The target was HpaR, the homoprotocatechuate degradation operon regulator from Alphaproteobacteria.

Target sequence: MSERLTSAEKSLPIMLLRAREAVMQRFRPMLKAHGISEQQWRVLRVLNEQGPTEPTKLAEQSVILTPSLTRILDNLESRELVSRSRHPDDGRRQVAVLTDKGHAMIAEITPESAAIYQALEQSFGHEETHVLMRALRALAAI

Starting nanobody, numbered sequentially along the chain: EVQLVESGGGLVQAGGSLRLSCVASGIDIKNDYMAWYRQPPGNERDWVATIGDDKTYYADSVKGRFTVSRDNAKNTLYLQMNSLEPEDTATYYCWDIWYRIWGQGTLVTVSS

A model of the two together, with the target as the first chain:
């Protein structure tokens, strides 16, 4: 049994962070070219996949802390990529909605993102990617 | 007690149609963002359609085939599903974004 659990390379959380960064470095040039951050992209993707979403659920689905999400939504709204609707009976309740401009940006980025993912999968291995994705889904469900 | 109750699910052949209903009680859904989700067997819940602010929103997979609507007098949300495909097989859930409550779900099975 390995006794080397004190090494950073034996730390599951650290290895997940390193793997995430290695993957994301492949996408950052694309995101920079479109003038959006990784966190902004995550929010736009969730709204495209989930439709109109209230901020608490949006923070959860995009894996972003609520204070950070507020600033991200303010920025995305100022850029007309997102709009927010307020509940008529409770002005503190909001729903974030992807605009036509936001949909257009996602439509432009999607094939570029798909090509990057395909290249990553080809480099890492198709079967290896499949096994990894299954393991990650299982780990996230604990 | 606030409840959402779905009905209208069943077995239908591919190419067929079904209309799902979601009756709300204990709340007035007139001004709410209301949504339909579905959970295919062994999978996570997927967004299907939303109605709010006099607009409707659809997932790409159902655009042109599904229509969300509501009848405020009956406090009921509807999902009209046309041109059904086997991939539409799922338990369908009604969701009120505002109250953050789910219905119990209604099973739709589309056979080839």
């Amino acid at each position: 049994m390995s006794e080397r659990l004190t090494s950073a390379e034996k730390s599951l959380p650290i290895m997940l962070l390193r793997a995430r960064e290695a993957v994301m470095q492949r996408f950052r040039p694309m995101l920079k070219a479109h003038g959006i951050s990784e966190q902004q992209w995550r929010v736009l993707r969730v709204l495209n996949e989930q439709g109109p979403t209230e901020p608490t659920k949006l923070a959860e689905q995009s894996v972003i802390l609520t204070p950070s999400l507020t600033r991200i939504l303010d920025n995305l709204e100022s850029r007309e990529l997102v709009s927010r609707s307020r509940h008529p009976d409770d002005g503190r309740r909001q729903v974030a909605v992807l605009t036509d401009k936001g949909h257009a940006m996602i439509a432009e980025i999607t094939p570029e993102s798909a090509a990057i993912y395909q290249a990553l999968e080809q480099s890492f291995g198709h079967e290896e990617t499949h096994v990894l994705m299954r393991a990650l889904r299982a780990l996230a469900a604990i | 007690e606030v409840q959402l109750v779905e009905s209208g699910g069943g077995l239908v052949q591919a190419g067929g149609s079904l209309r799902l209903s979601c009756v709300a009680s204990g709340i007035d859904i007139k001004n709410d963002y209301m949504a339909w989700y579905r959970q295919p067997p062994g999978n996570e819940r997927d967004w299907v359609a939303t109605i709010g602010d006099d607009k409707t929103y659809y997932a790409d997979s159902v655009k042109g085939r599904f229509t969300v609507s509501r009848d405020n007098a009956k406090n009921t949300l509807y999902l009209q599903m046309n041109s059904l495909e086997p991939e539409d097989t799922a338990t369908y859930y009604c969701w009120d974004i505002w109250y953050r409550i789910w219905g119990q779900g209604t099973l739709v099975t589309v056979s080839s």

All structures and effects described here came from a structural model and remain plausible but untested predictions.

The first mutant, T50V + Y57R, was expected to hurt severely. In the starting binder, both CDR2 residues lay against target P52, and Y57 also reached target V97. Afterward, the model could not place the binder reliably. Putting a charge on this nonpolar patch may have contributed.

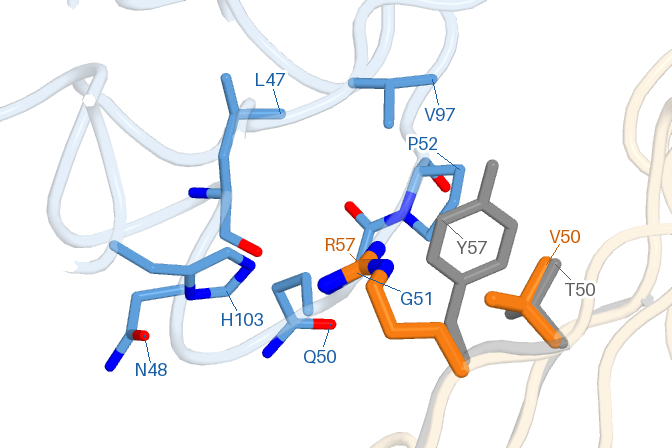
Y57R + T50V overlaid on the earlier pose near target P52 and V97, with old side chains gray, new ones orange and target residues blue. These views use one predicted model apiece and draw its polar contacts as dashes; the discussion ignores those that don't recur across predictions.

Y33T + W98T was also expected to hurt badly. Binder Y33, in CDR1, had covered target P52, S85 and V95 and hydrogen-bonded to S85. W98, in CDR3, had rested against target H87 and R93, with a hydrogen bond to H87. No dependable pose remained, plausibly because threonines were too small to replace the rings.

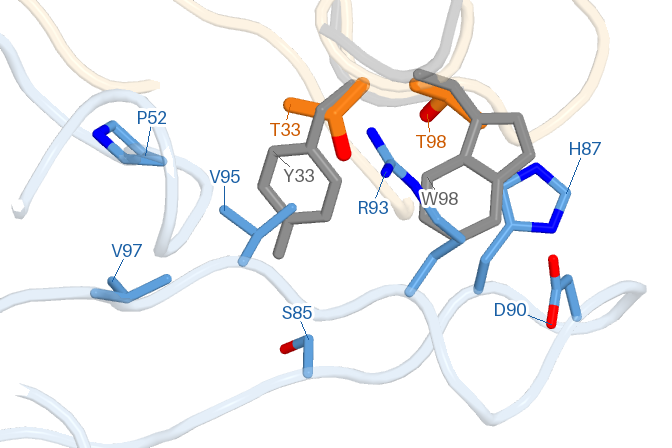
Y33T + W98T overlaid on the earlier pose, with target P52, S85, H87, R93 and V95.

With Y33R + D53E, the expectation was again substantial harm. Both original residues had hydrogen-bonded to target S85. The mutant brought a charge toward target P52 and V95 and lengthened the CDR2 acid, and its placement became uncertain.

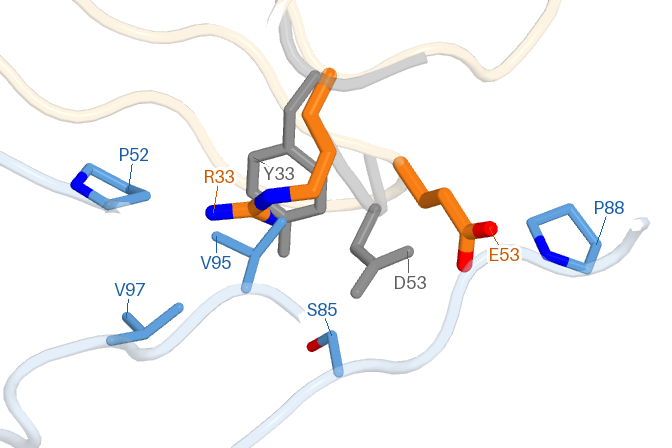
Y33R + D53E overlaid on the earlier pose, near target P52, S85 and V95.

D53S + W98N was expected to hurt greatly. It shortened the binder's partner for target S85 and replaced the broad ring against target H87 and R93 with a small amide. The model found no convincing arrangement, and either substitution could have been responsible.

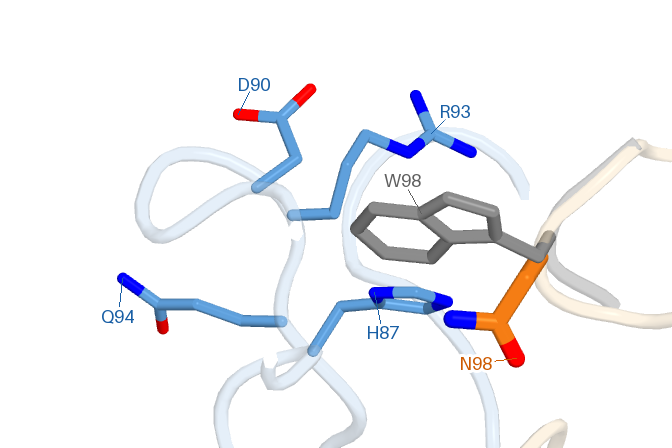
W98N overlaid on the earlier pose, beside target H87 and R93.

Y33F + D54G was expected to help, and became the running best. Binder F33 still covered target P52, S85 and V95 but lacked the hydroxyl, so that hydrogen bond to S85 appeared dispensable. Binder position 54, in CDR2, had no persistent target contact before or after. A less polar ring may have suited the patch, or glycine may have eased the loop's shape.

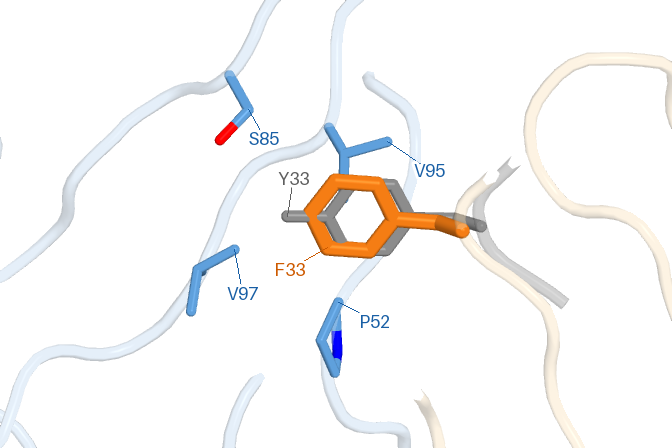
Y33F among target P52, S85, V95 and V97.

On this new background, D53E + I97L was expected to hurt. Binder E53 kept the hydrogen bond to target S85. In CDR3, I97 had lain against target E54, whereas L97 met P52 and V95, and binder R100 gained packing against E54. These contacts offered no clear reason for the setback.

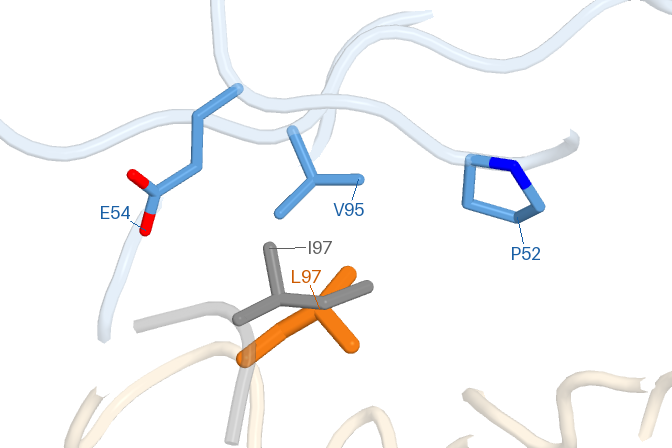
I97L beside target P52, E54 and V95.

F33M + Y99N was expected to make little difference, so the running best stayed. Binder M33 held on to target P52 and V95 but not S85, suggesting that a flexible hydrophobic chain could stand in for the ring. In CDR3, Y99 had only grazed target H87, and N99 made no lasting contact. Binder Y37 also lost its hydrogen bond to target K57, and I97 its contact with target E54.

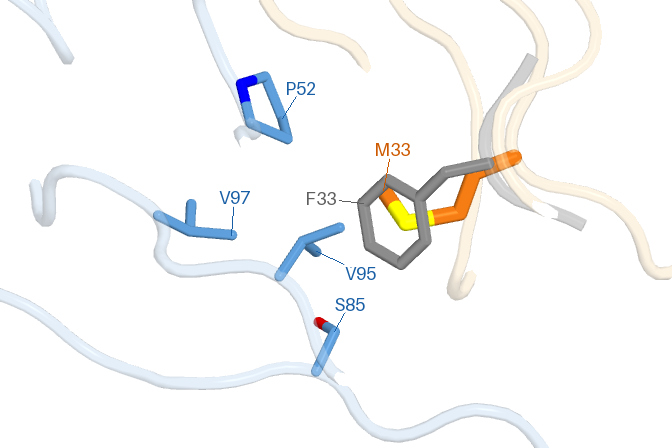
F33M near target P52, S85 and V95.

W98Y + Y99Q was likewise expected neither to help nor to hurt, and was not kept. In the running best, W98 spanned target R86, H87, R93, Q94 and V95, with a backbone hydrogen bond to R93. The smaller Y98 retained only the packing on H87, R93 and V95. Binder Q99 brushed target R93, and binder D32 gained a hydrogen bond to target H87, perhaps compensating.

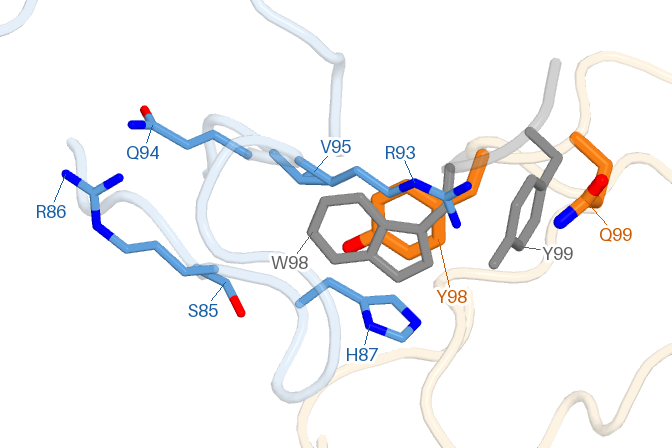
W98Y + Y99Q with target R86, H87, R93, Q94 and V95.

D53Y + R100Y was expected to hurt heavily. Binder R100, in CDR3, had formed a salt bridge with target E54, which a neutral tyrosine could not reproduce. A bulky ring also replaced the small acid bonded to target S85. The model no longer settled on a pose.

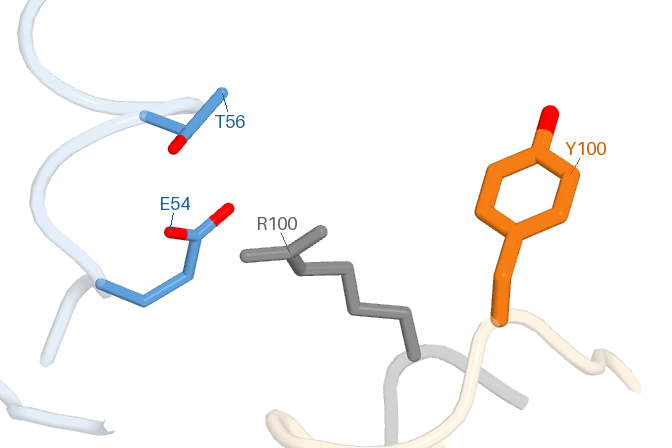
R100Y overlaid on the earlier pose, near target E54 and T56.

Serious harm was expected from I97K + R100Y too. Both original residues had contacted target E54. Lysine offered a positive charge in place of the lost arginine, yet no trustworthy pose emerged, suggesting that the charge could not simply be moved within the loop.

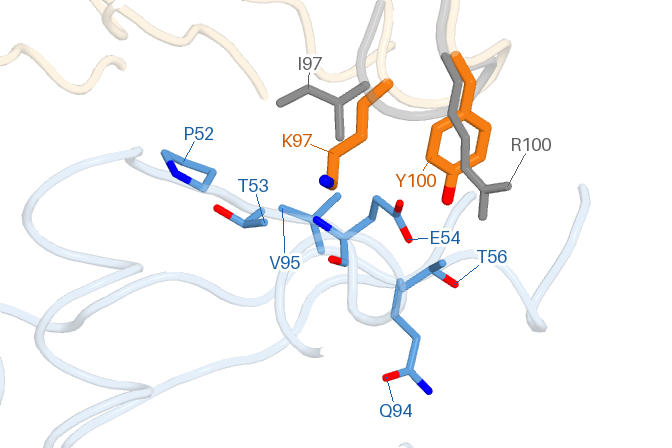
R100Y + I97K overlaid on the earlier pose, with target P52, E54, T56 and V95.

Y57L + Y99S was expected to hurt markedly, leaving the binder without a reliable placement. Binder Y99 had hardly touched target H87 and had tolerated other polar replacements. Suspicion therefore fell on the loss of Y57, whose ring may have covered target P52 and V97 better than leucine could.

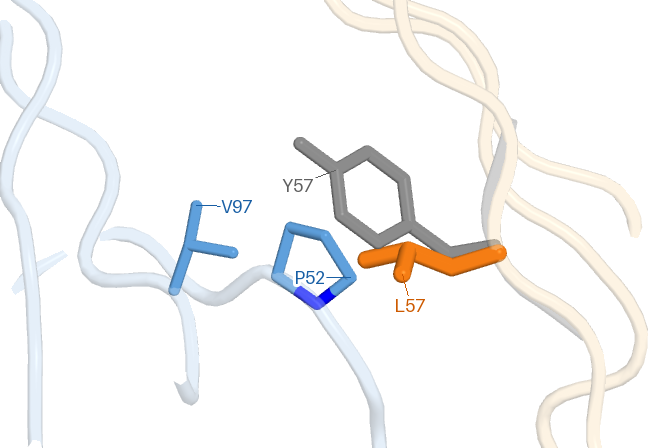
Y57L overlaid on the earlier pose, beside target P52 and V97.

N31A + D53N was expected to hurt, though less drastically. Binder A31, in CDR1, touched target P88 as asparagine had, and N53 preserved the hydrogen bond to target S85. The lost negative charge might have mattered, but the contacts did not explain the result.

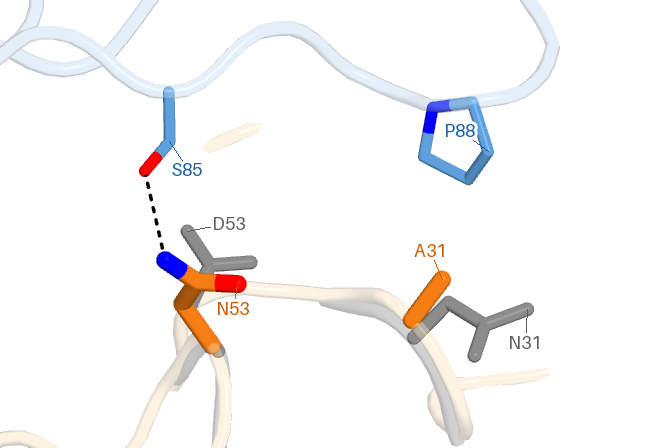
D53N + N31A with target S85 and P88.

F33Y + W98L was expected to hurt a great deal. The binder adopted a different pose. Instead of meeting the patches around target P52 and H87, Y33 lay on target A114 and A115, and L98 on A115 and I116. Since tyrosine had supported the original pose in the starting design, losing the tryptophan seemed the likelier cause.

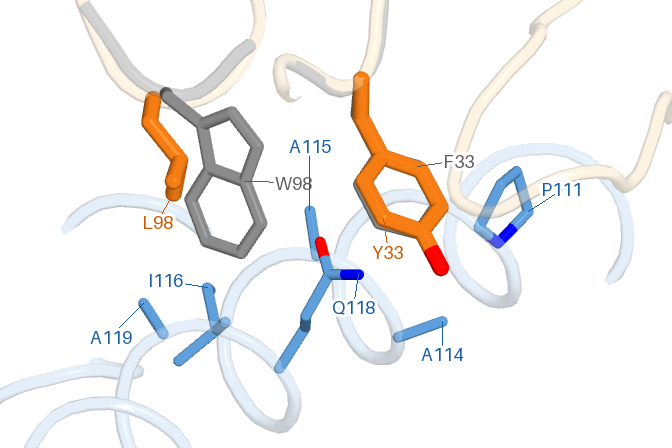
W98L + F33Y near target A114, A115 and I116, with the earlier binder laid onto the mutant's pose.

For Y57R + I97L, the expectation was that it would hurt. Binder R57 still lay against target P52 and V97, while L97 again traded target E54 for P52 and V95. Arginine's long chain could thus reach the tyrosine's partners, although its charge may have suited them poorly.

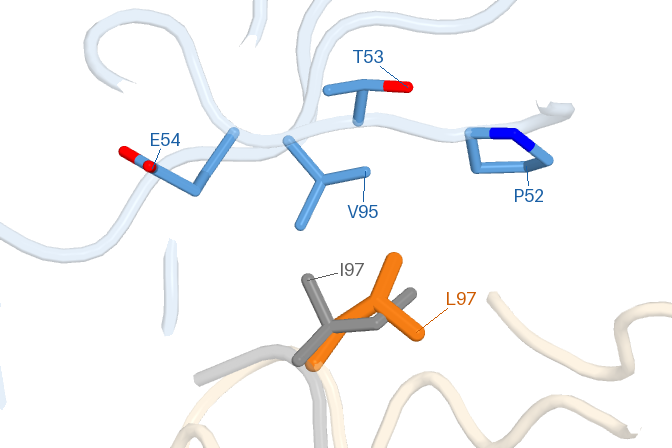
I97L with target P52, T53, E54 and V95.

I97L + Y99R was expected to help, and became the running best. This time binder L97 kept the contact with target E54 and added V95. R99 had no regular target contact where tyrosine had skimmed H87, and binder Y37 lost its hydrogen bond to target K57. The added nonpolar packing may have helped, but I97L had also appeared in two poorer mutants, so the credit belonged to the pair.

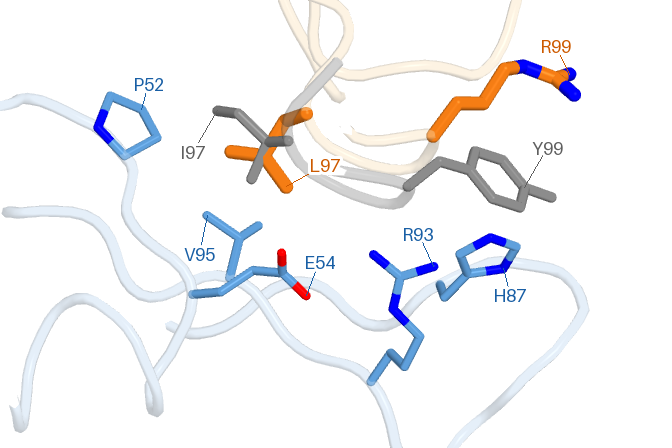
I97L + Y99R with target E54, H87, R93 and V95.

From there, Y57D + L97N was expected to hurt sharply. It put an acid where binder Y57 had covered target P52 and V97, and an amide where L97 had met target E54 and V95. No credible pose survived, plausibly because short polar groups matched those largely nonpolar contacts poorly.

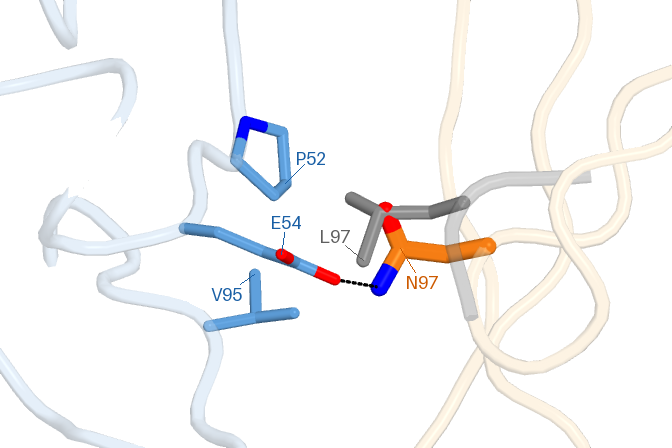
L97N near target P52, E54 and V95.

W98Y + R100K was expected to hurt. Binder Y98 gained a hydrogen bond to the backbone of target S85 but lost tryptophan's packing on R86 and P88 and its backbone bond to R93. K100 kept the salt bridge to target E54, hydrogen-bonded to T56 and avoided arginine's closeness to the positive R93. Binder N31, D32 and F33 gained contacts, while W47 lost target P52 and L97 lost E54. The lost packing may have outweighed the gains.

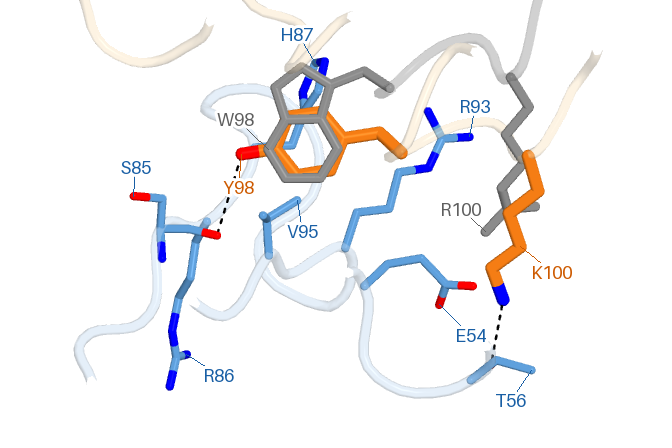
W98Y + R100K with target E54, T56, S85, H87 and R93.

The best design overall therefore carried Y33F + D54G + I97L + Y99R. It was expected to be a large improvement on the start, with moderate confidence in its modelled interface.

Final sequence: EVQLVESGGGLVQAGGSLRLSCVASGIDIKNDFMAWYRQPPGNERDWVATIGDGKTYYADSVKGRFTVSRDNAKNTLYLQMNSLEPEDTATYYCWDLWRRIWGQGTLVTVSS

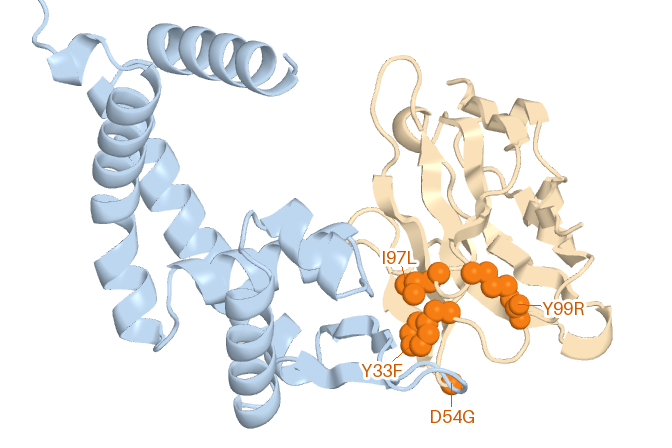
The final complex, with the target pale blue, the binder pale orange and side chains that differ from the start as orange spheres.

Taken together, the predictions favored hydrophobic cover over target P52, V95 and V97. Binder position 33 supplied it with phenylalanine, or comparably with methionine, alongside tyrosine at 57 and leucine or isoleucine at 97. Framework W47 and CDR2 T50 also rested on target P52. Against target H87, R93 and their neighbors, the predictions favored a large aromatic at binder position 98, with tryptophan the safest and tyrosine tolerated in one pairing.

The favored polar partners were binder D53 for target S85 and a positive residue at binder position 100, preferably arginine, for target E54. Binder positions 54 and 99 made little contact and seemed freer to vary. Because substitutions always came in pairs, these preferences remained inferences. The predictions argued against small polar or charged residues at 33, 57 and 97, a nonaromatic residue at 98, replacing D53, and removing the charge at 100.